Biochemist: How does a minibinder grip a site where nonpolar helix faces lie among arginines and exposed loop backbone? The target is tRNA (cytidine(34)-2'-O)-methyltransferase.

Target sequence: MNELRIALYQPDIPGNTGTILRLAACLGLAVDIIEPAGFDLSDRNLKRAGMDYIAAVTLTRHVNWERFETWRAESGRRLVLASTKAAEPYTRFEFRADDILLFGRESAGVPDHVHDRADARILIPMAPGQRSLNIAMASAMIVGEAIRQTGAF

Starting binder: SERQRKIIRDFLDDLYAELEAEKERLRELAKDSDDEDEAEELAEQIKALDEMFELLWSLFKKRLDSS

A model of the two together, with the target as the first chain:
């Protein structure tokens, strides 16, 4: 099992969540969902986005940020936030094989206290003043680079 | 398995289509930009999307070939 993990903070678009779950399934990555989601995380909604291989994804649902952070802290894993507010480009960042890569809400990112709590913050690649890339595409870029660096696939 | 290979191929096809659409959007923004730094950053984003897809393709190709 790959040690690298994807975490989604309160995801609000089911299609994007489904695409990220397909990516994780294809790469053998575990996924953490930090609830509440902006849509129903029932098996039916998830199945529409990735039915044939969703059962192979290790999906963990955390009832809120505080429970996720307690679990993360006990695990000793570094929390790496992808943020439009960060200064360090993801291409210059040195990933670890057991990192948790955290992605915020498409509509609103993460609250300041989550942003400040992350162990590292990396810049999502987008032009100044432009609307952001789709979160699923940004996830693929960052996850791909992390795997390239660590060989964790 | 052939089913897993199909699932990976279908995922890559869908991702490629989304990537091409995003690259076209970025090209239009770069074409319309009066700011040389902005246009340069948009071109770098287009290159990064291509590099991301090539990287993912190479990772999955091993799985597609080794099954």
């Amino acid at each position: 099992m790959n040690e690298l993990r994807i975490a989604l903070y309160q995801p609000d678009i089911p299609g994007n969540t489904g695409t990220i779950l397909r990516l994780a399934a294809c790469l053998g990555l575990a996924v953490d969902i930090i609830e509440p989601a902006g849509f129903d995380l029932s098996d039916r909604n998830l199945k529409r986005a990735g039915m044939d291989y969703i059962a192979a994804v290790t999906l963990t649902r955390h009832v809120n940020w505080e429970r996720f952070e307690t679990w993360r802290a006990e695990s000793g894993r570094r929390l790496v936030l992808a943020s439009t507010k960060a200064a360090e480009p993801y291409t210059r960042f040195e990933f670890r094989a057991d990192d948790i890569l955290l992605f915020g809400r498409e509509s609103a990112g993460v609250p300041d206290h989550v942003h400040d709590r992350a162990d590292a913050r990396i810049l999502i690649p987008m032009a100044p003043g432009q609307r952001s890339l789709n979160i699923a595409m940004a996830s693929a870029m960052i996850v791909g680079e992390a795997i390239r660096q660590t060989g964790a696939f | 398995s052939e089913r897993q290979r199909k699932i990976i191929r279908d995922f890559l096809d869908d991702l490629y289509a989304e990537l091409e659409a995003e690259k076209e959007r970025l090209r239009e923004l770069a074409k319309d930009s009066d700011d040389e730094d902005e246009a340069e950053e948009l071109a770098e984003q287009i290159k990064a999307l291509d590099e991301m897809f090539e990287l993912l393709w190479s990772l999955f190709k091993k799985r597609l070939d080794s099954s």

Structural biologist: It has to cover greasy surface without stranding polar groups. The starting design lays two helices across the site. All the structures and binding outcomes we discuss are computed, and none is measured.

Biochemist: Take F11M, E18P and M52Q. In the binder's first helix, Phe11 rests on target Arg22, Leu23 and Cys26, and Glu18 grazes Met137. In the second, Met52 meets target Ala140 and Met141.

Structural biologist: Predicted binding is far weaker, with no reliable placement of the binder. Proline may disrupt the helix, and the other changes remove an aromatic ring and put an amide against nonpolar surface, but their effects can't be separated.

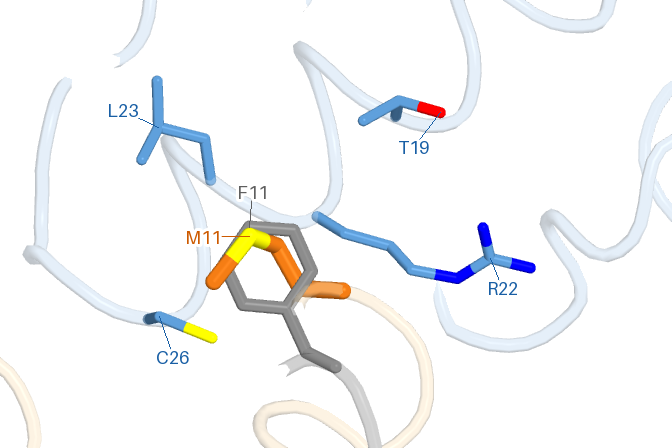
F11M beside target Thr19, Arg22, Leu23 and Cys26, with the old side chain gray, the new one orange and target residues blue. Dashes in these pictures mark polar contacts in a single prediction; some don't hold up in repeat predictions, and the text doesn't count them.

Biochemist: What about L56F? Leu56, in the second helix, only brushes target Leu23, Ala140 and Gly144.

Structural biologist: Predicted binding is essentially unchanged. The ring settles against those residues and Leu27, so more contact isn't automatically a gain.

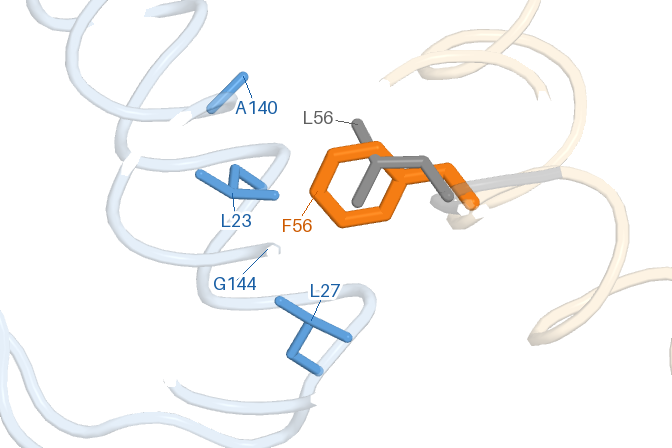
L56F with target Leu23, Leu27, Ala140 and Gly144.

Biochemist: And L29M, where the first-helix leucine has no lasting target contact?

Structural biologist: That mutant is predicted to bind worse. Methionine skims target Ala127 and Pro128, and binder Arg63 gains a hydrogen bond to the Cys26 backbone. Neither explains the loss.

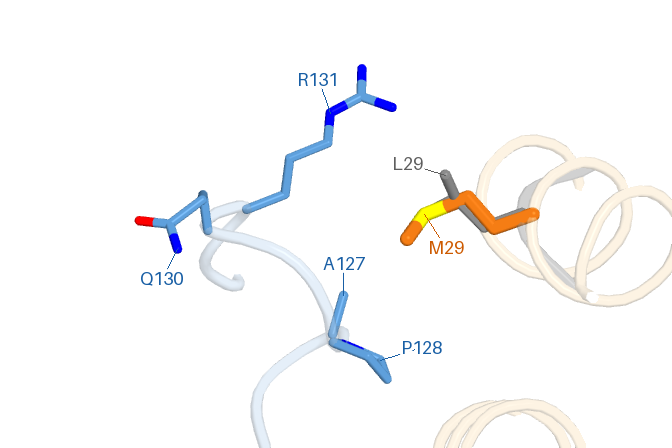
L29M near target Ala127, Pro128, Gln130 and Arg131.

Biochemist: R25K with E38Q? Binder Arg25 grazes target Arg131 and Ser132, while Glu38 hydrogen-bonds to target Gln130.

Structural biologist: The predicted effect is neutral. Lys25 makes no consistent contact, and Gln38 bonds to the target's Pro128 backbone instead, perhaps an even trade.

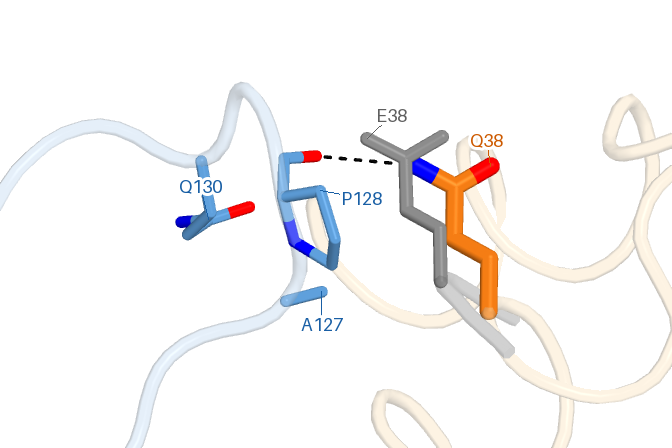
E38Q beside target Ala127, Pro128 and Gln130.

Biochemist: Now E18L and F60L. Glu18 just reaches target Met137, and Phe60, late in the second helix, lies on target Cys26 and Leu27.

Structural biologist: This pair comes out ahead in the prediction and becomes the parent. Leu18 lightly touches target Thr19 and Met137, while Leu60 keeps the ring's partners and adds Phe153. Removing a charge beside methionine may help, as may the fit at 60.

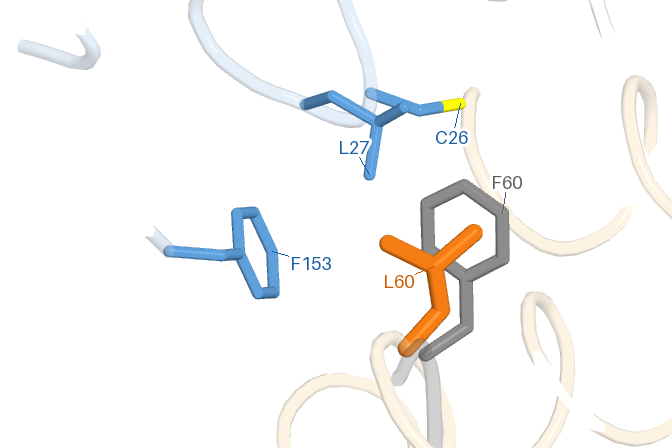
F60L with target Cys26, Leu27 and Phe153.

Biochemist: What does Q45F do? The second helix's Gln45 hydrogen-bonds to the target's Pro125 backbone and leans on Met126.

Structural biologist: The predicted effect is negative. Phenylalanine contacts target Ile124, Met126, Leu133 and Met141 but cannot make that bond. The loop backbone probably needs a polar partner.

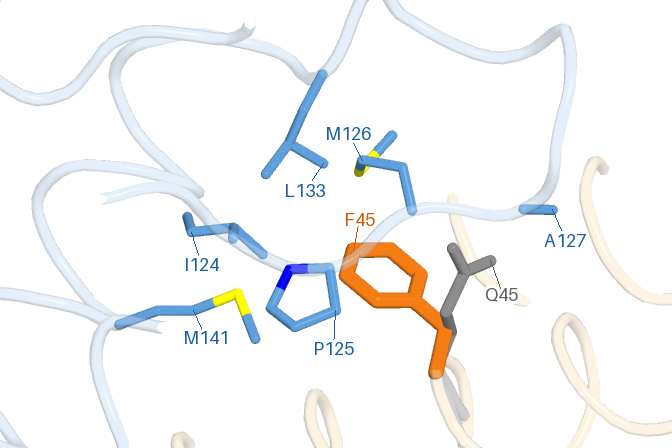
Q45F among target Ile124, Pro125, Met126, Ala127, Leu133 and Met141.

Biochemist: Suppose F11Y adds a hydroxyl to the ring lying on target Arg22, Leu23 and Cys26.

Structural biologist: Predicted binding is stronger, and the change is kept. Tyr11 retains those contacts and reaches target Thr19, while binder Gln45 gains a bond to the Ala127 backbone. A polar tip may suit the threonine's surroundings, though no hydrogen bond from it appears.

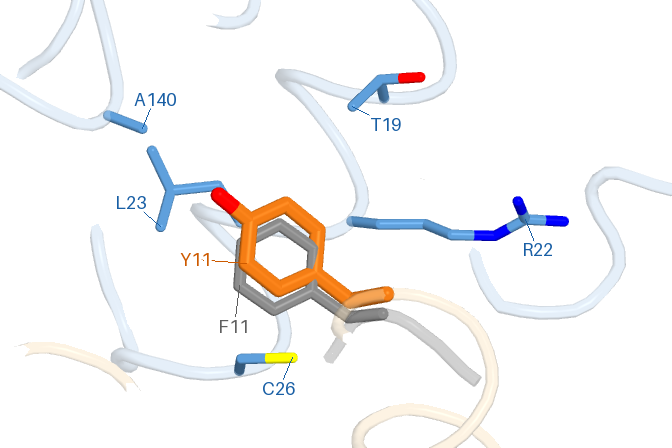
F11Y with target Thr19, Arg22, Leu23, Cys26 and Ala140.

Biochemist: Then Y11L with R63F? Tyr11 spans that same patch. Arg63, near the second helix's end, bonds to the target's Leu27 backbone and touches Phe153.

Structural biologist: This is expected to be a much weaker binder. Leu11 loses target Thr19, and Phe63 keeps Phe153 but forfeits the hydrogen bond. Either loss could matter, despite binder Leu18 picking up Asn134.

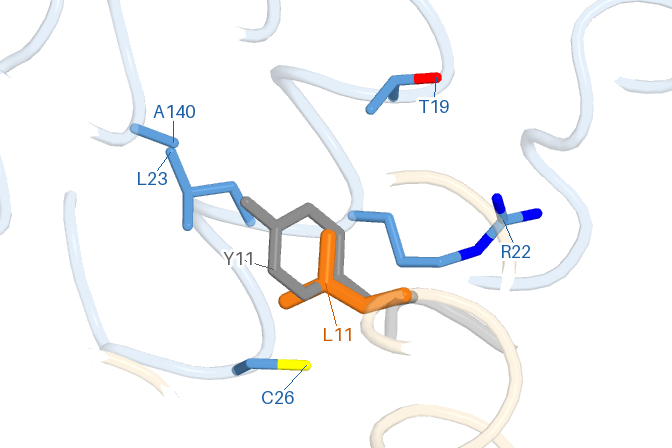
Y11L with target Thr19, Arg22, Leu23, Cys26 and Ala140.

Biochemist: How about L56V? In this parent, Leu56 sits against target Ala140.

Structural biologist: It comes out level in the prediction. Valine still reaches Ala140, which may be why shortening the side chain costs little.

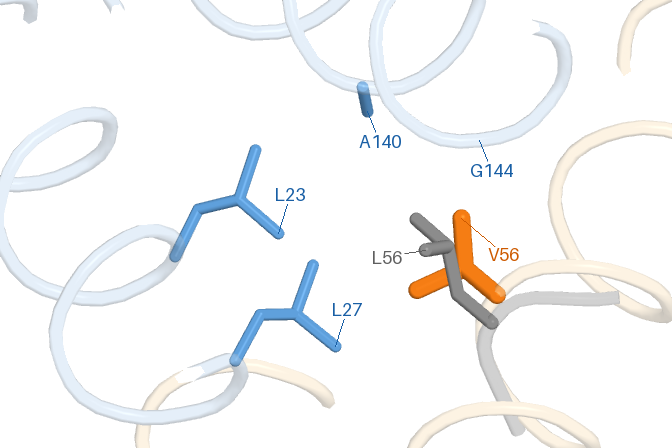
L56V near target Leu23, Leu27, Ala140 and Gly144.

Biochemist: Consider R3H, D14F and L18D, all in the first helix. Arg3 bonds to the target's Asp52 backbone, Asp14 forms a salt bridge with Arg22, and Leu18 covers Met137.

Structural biologist: Predicted binding is weaker. His3 and Asp18 only graze their partners, Phe14 rests on target Thr19 without the salt bridge, and binder Asp10 loses Arg22. Lost polar pairing and a charge beside methionine are both plausible causes.

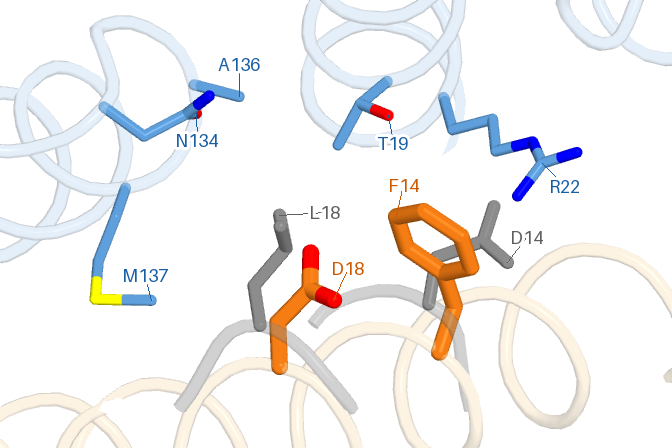
L18D and D14F with target Thr19, Arg22, Asn134, Ala136 and Met137.

Biochemist: And L56M, replacing the leucine on target Ala140?

Structural biologist: The predicted effect is positive, so this is the new parent. Met56 touches both Ala140 and Leu23 of the target. Phenylalanine also reaches Leu23 in the earlier parent without benefit, so methionine's flexible, unbranched shape may be what helps.

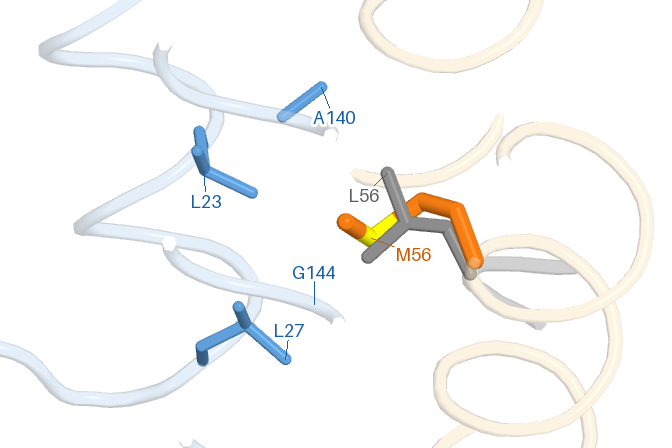
L56M with target Leu23, Leu27, Ala140 and Gly144.

Biochemist: Next, Q4L, I7L and L59I. Early in the first helix, Gln4 has no regular partner and Ile7 touches target Tyr53. In the second, Leu59 meets target Ile147 and Phe153.

Structural biologist: The mutant is predicted to bind better, and all three carry forward. Leu4 reaches target Cys26, Leu7 adds Ala25, and Ile59 sits on Gly144 and Ile147. Binder Leu15 gains Met137, though Arg63 loses its bond to Leu27. Broader nonpolar coverage is the likely benefit, with no single change isolated.

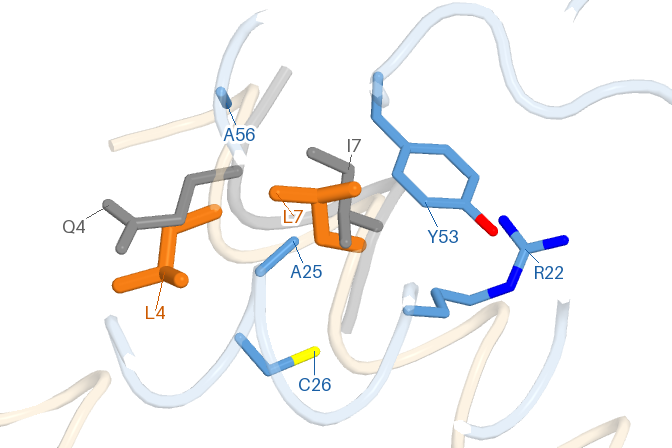
I7L and Q4L near target Arg22, Ala25, Cys26, Tyr53 and Ala56.

Biochemist: What of D14Y with R25E? Asp14 pairs with target Arg22. Binder Arg25 hydrogen-bonds to target Gln130 but lies near the like-charged Arg131.

Structural biologist: It comes out behind in the prediction. Glu25 forms a salt bridge with Arg131, while Tyr14 leaves Arg22 for Thr19. The new ion pair apparently doesn't repay the lost interactions.

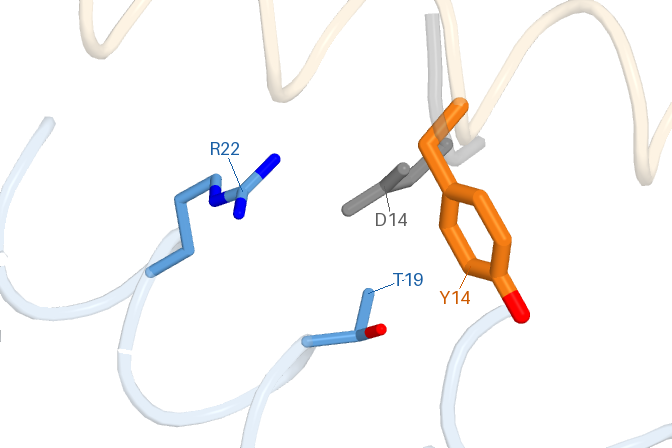
D14Y beside target Thr19 and Arg22.

Biochemist: Take R3E, Y11F and L42V. Arg3 brushes target Ala56, Tyr11 covers Thr19, Arg22 and Leu23, and the second helix's Leu42 lies on target Ala127 and Gln130.

Structural biologist: This mutant is expected to be a weaker binder. Glu3 loses contact, Val42 scarcely reaches Ala127, and binder Glu41 slips off that residue. Phe11 keeps tyrosine's partners and adds Cys26. The missing hydroxyl or looser loop packing could be responsible.

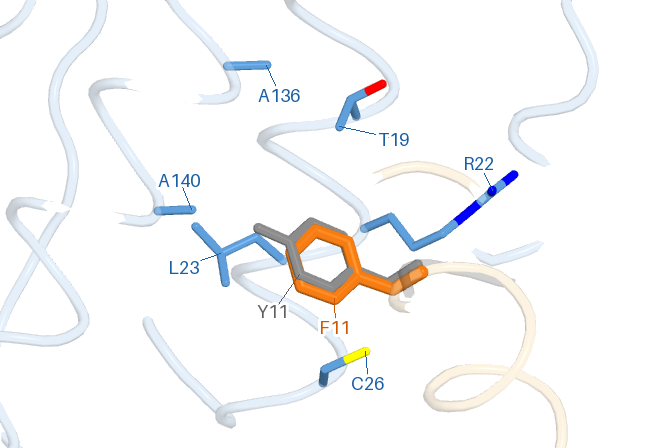
Y11F with target Thr19, Arg22, Leu23, Cys26, Ala136 and Ala140.

Biochemist: And L49E with I59E, both in the second helix? Leu49 contacts target Leu133 and Met141, and Ile59 contacts Gly144 and Ile147.

Structural biologist: Predicted binding is much weaker. Glu49 shifts to target Met137, Glu59 keeps only Ile147, and binder Leu15, Glu41 and Gln45 lose packing too. Carboxylates probably give up water here with no compensating partner.

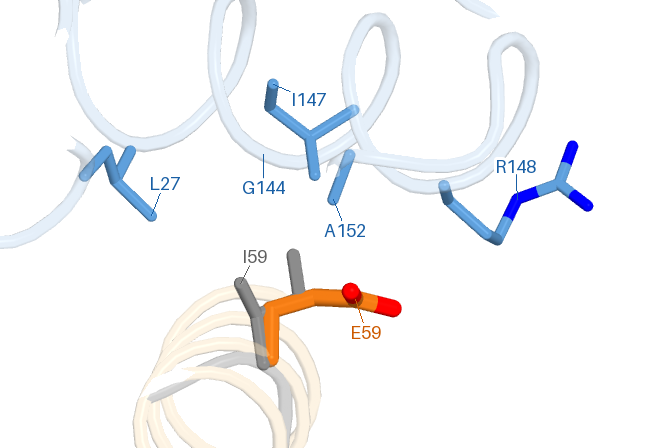
I59E near target Leu27, Gly144, Ile147, Arg148 and Ala152.

Biochemist: What about Y11W, L18I and L26G? Tyr11 lies on target Thr19, Arg22 and Leu23, Leu18 on Met137, and binder Leu26 grazes Gln130.

Structural biologist: The combination is predicted to bind worse. Trp11 adds target Ala140, Ile18 adds Asn134, and Gly26 loses contact. Glycine may destabilize the first helix, or the larger ring may fit poorly; the contacts don't settle it.

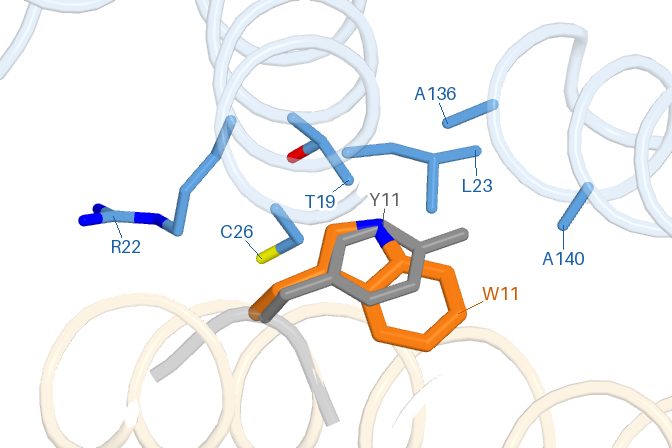
Y11W with target Thr19, Arg22, Leu23, Cys26, Ala136 and Ala140.

Biochemist: And E41I? The second helix's Glu41 rests against target Ala127 and Pro128.

Structural biologist: Predicted binding is about the same, so the parent stays. Ile41 keeps only Ala127. Binder Gln45 trades packing on Ala127 for a bond to Gln130, and Leu49 gains Met137 as Leu15 and Leu18 lose it. These shifts may cancel.

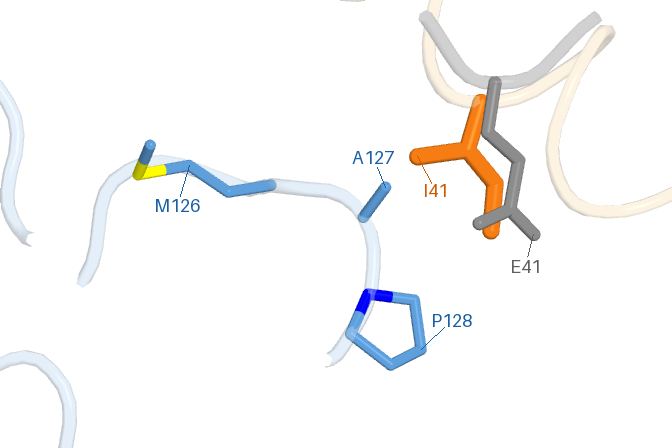
E41I beside target Met126, Ala127 and Pro128.

Biochemist: Which design is best overall?

Structural biologist: The one carrying Q4L, I7L, F11Y, E18L, L56M, L59I and F60L. It is predicted to bind far better than the start, with a confidently modelled interface.

Final binder: SERLRKLIRDYLDDLYALLEAEKERLRELAKDSDDEDEAEELAEQIKALDEMFELMWSILKKRLDSS

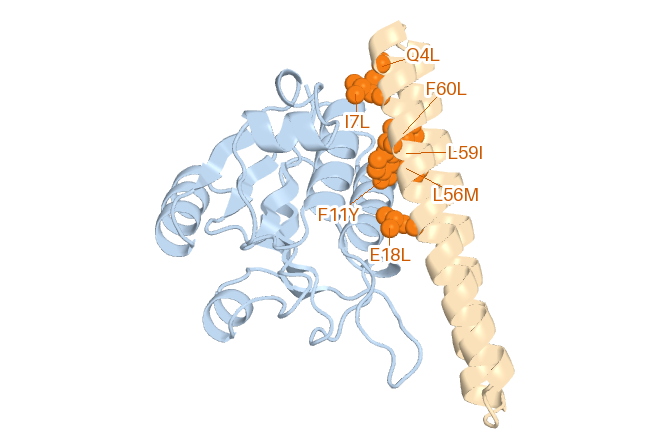
The final complex, with the target pale blue, the binder pale orange and side chains that differ from the start as orange spheres.

Biochemist: So what does this target want?

Structural biologist: The predictions favor nonpolar coverage with well-placed polar groups. On the binder's first helix, that means aliphatic residues at 4, 7 and 8 around target Ala25, Cys26 and Tyr53, tyrosine at 11 over Thr19, Arg22 and Leu23, and leucines at 15 and 18 on Met137. On the second, nonpolar residues at 49, 52, 55, 59 and 60 follow the target surface from Leu133 and Met141 to Ile147 and Leu27, with methionine preferred at 56. The favored polar partners are Asp14 for target Arg22, and Gln45 and Arg63 for target backbone, though only Gln45 is changed on its own.

Mutants that put charges on the nonpolar face, swap those polar partners for aromatic rings, or introduce proline or glycine into a helix all come out behind in the prediction, mostly alongside other changes. Extra bulk and contact are no guarantee of stronger predicted binding.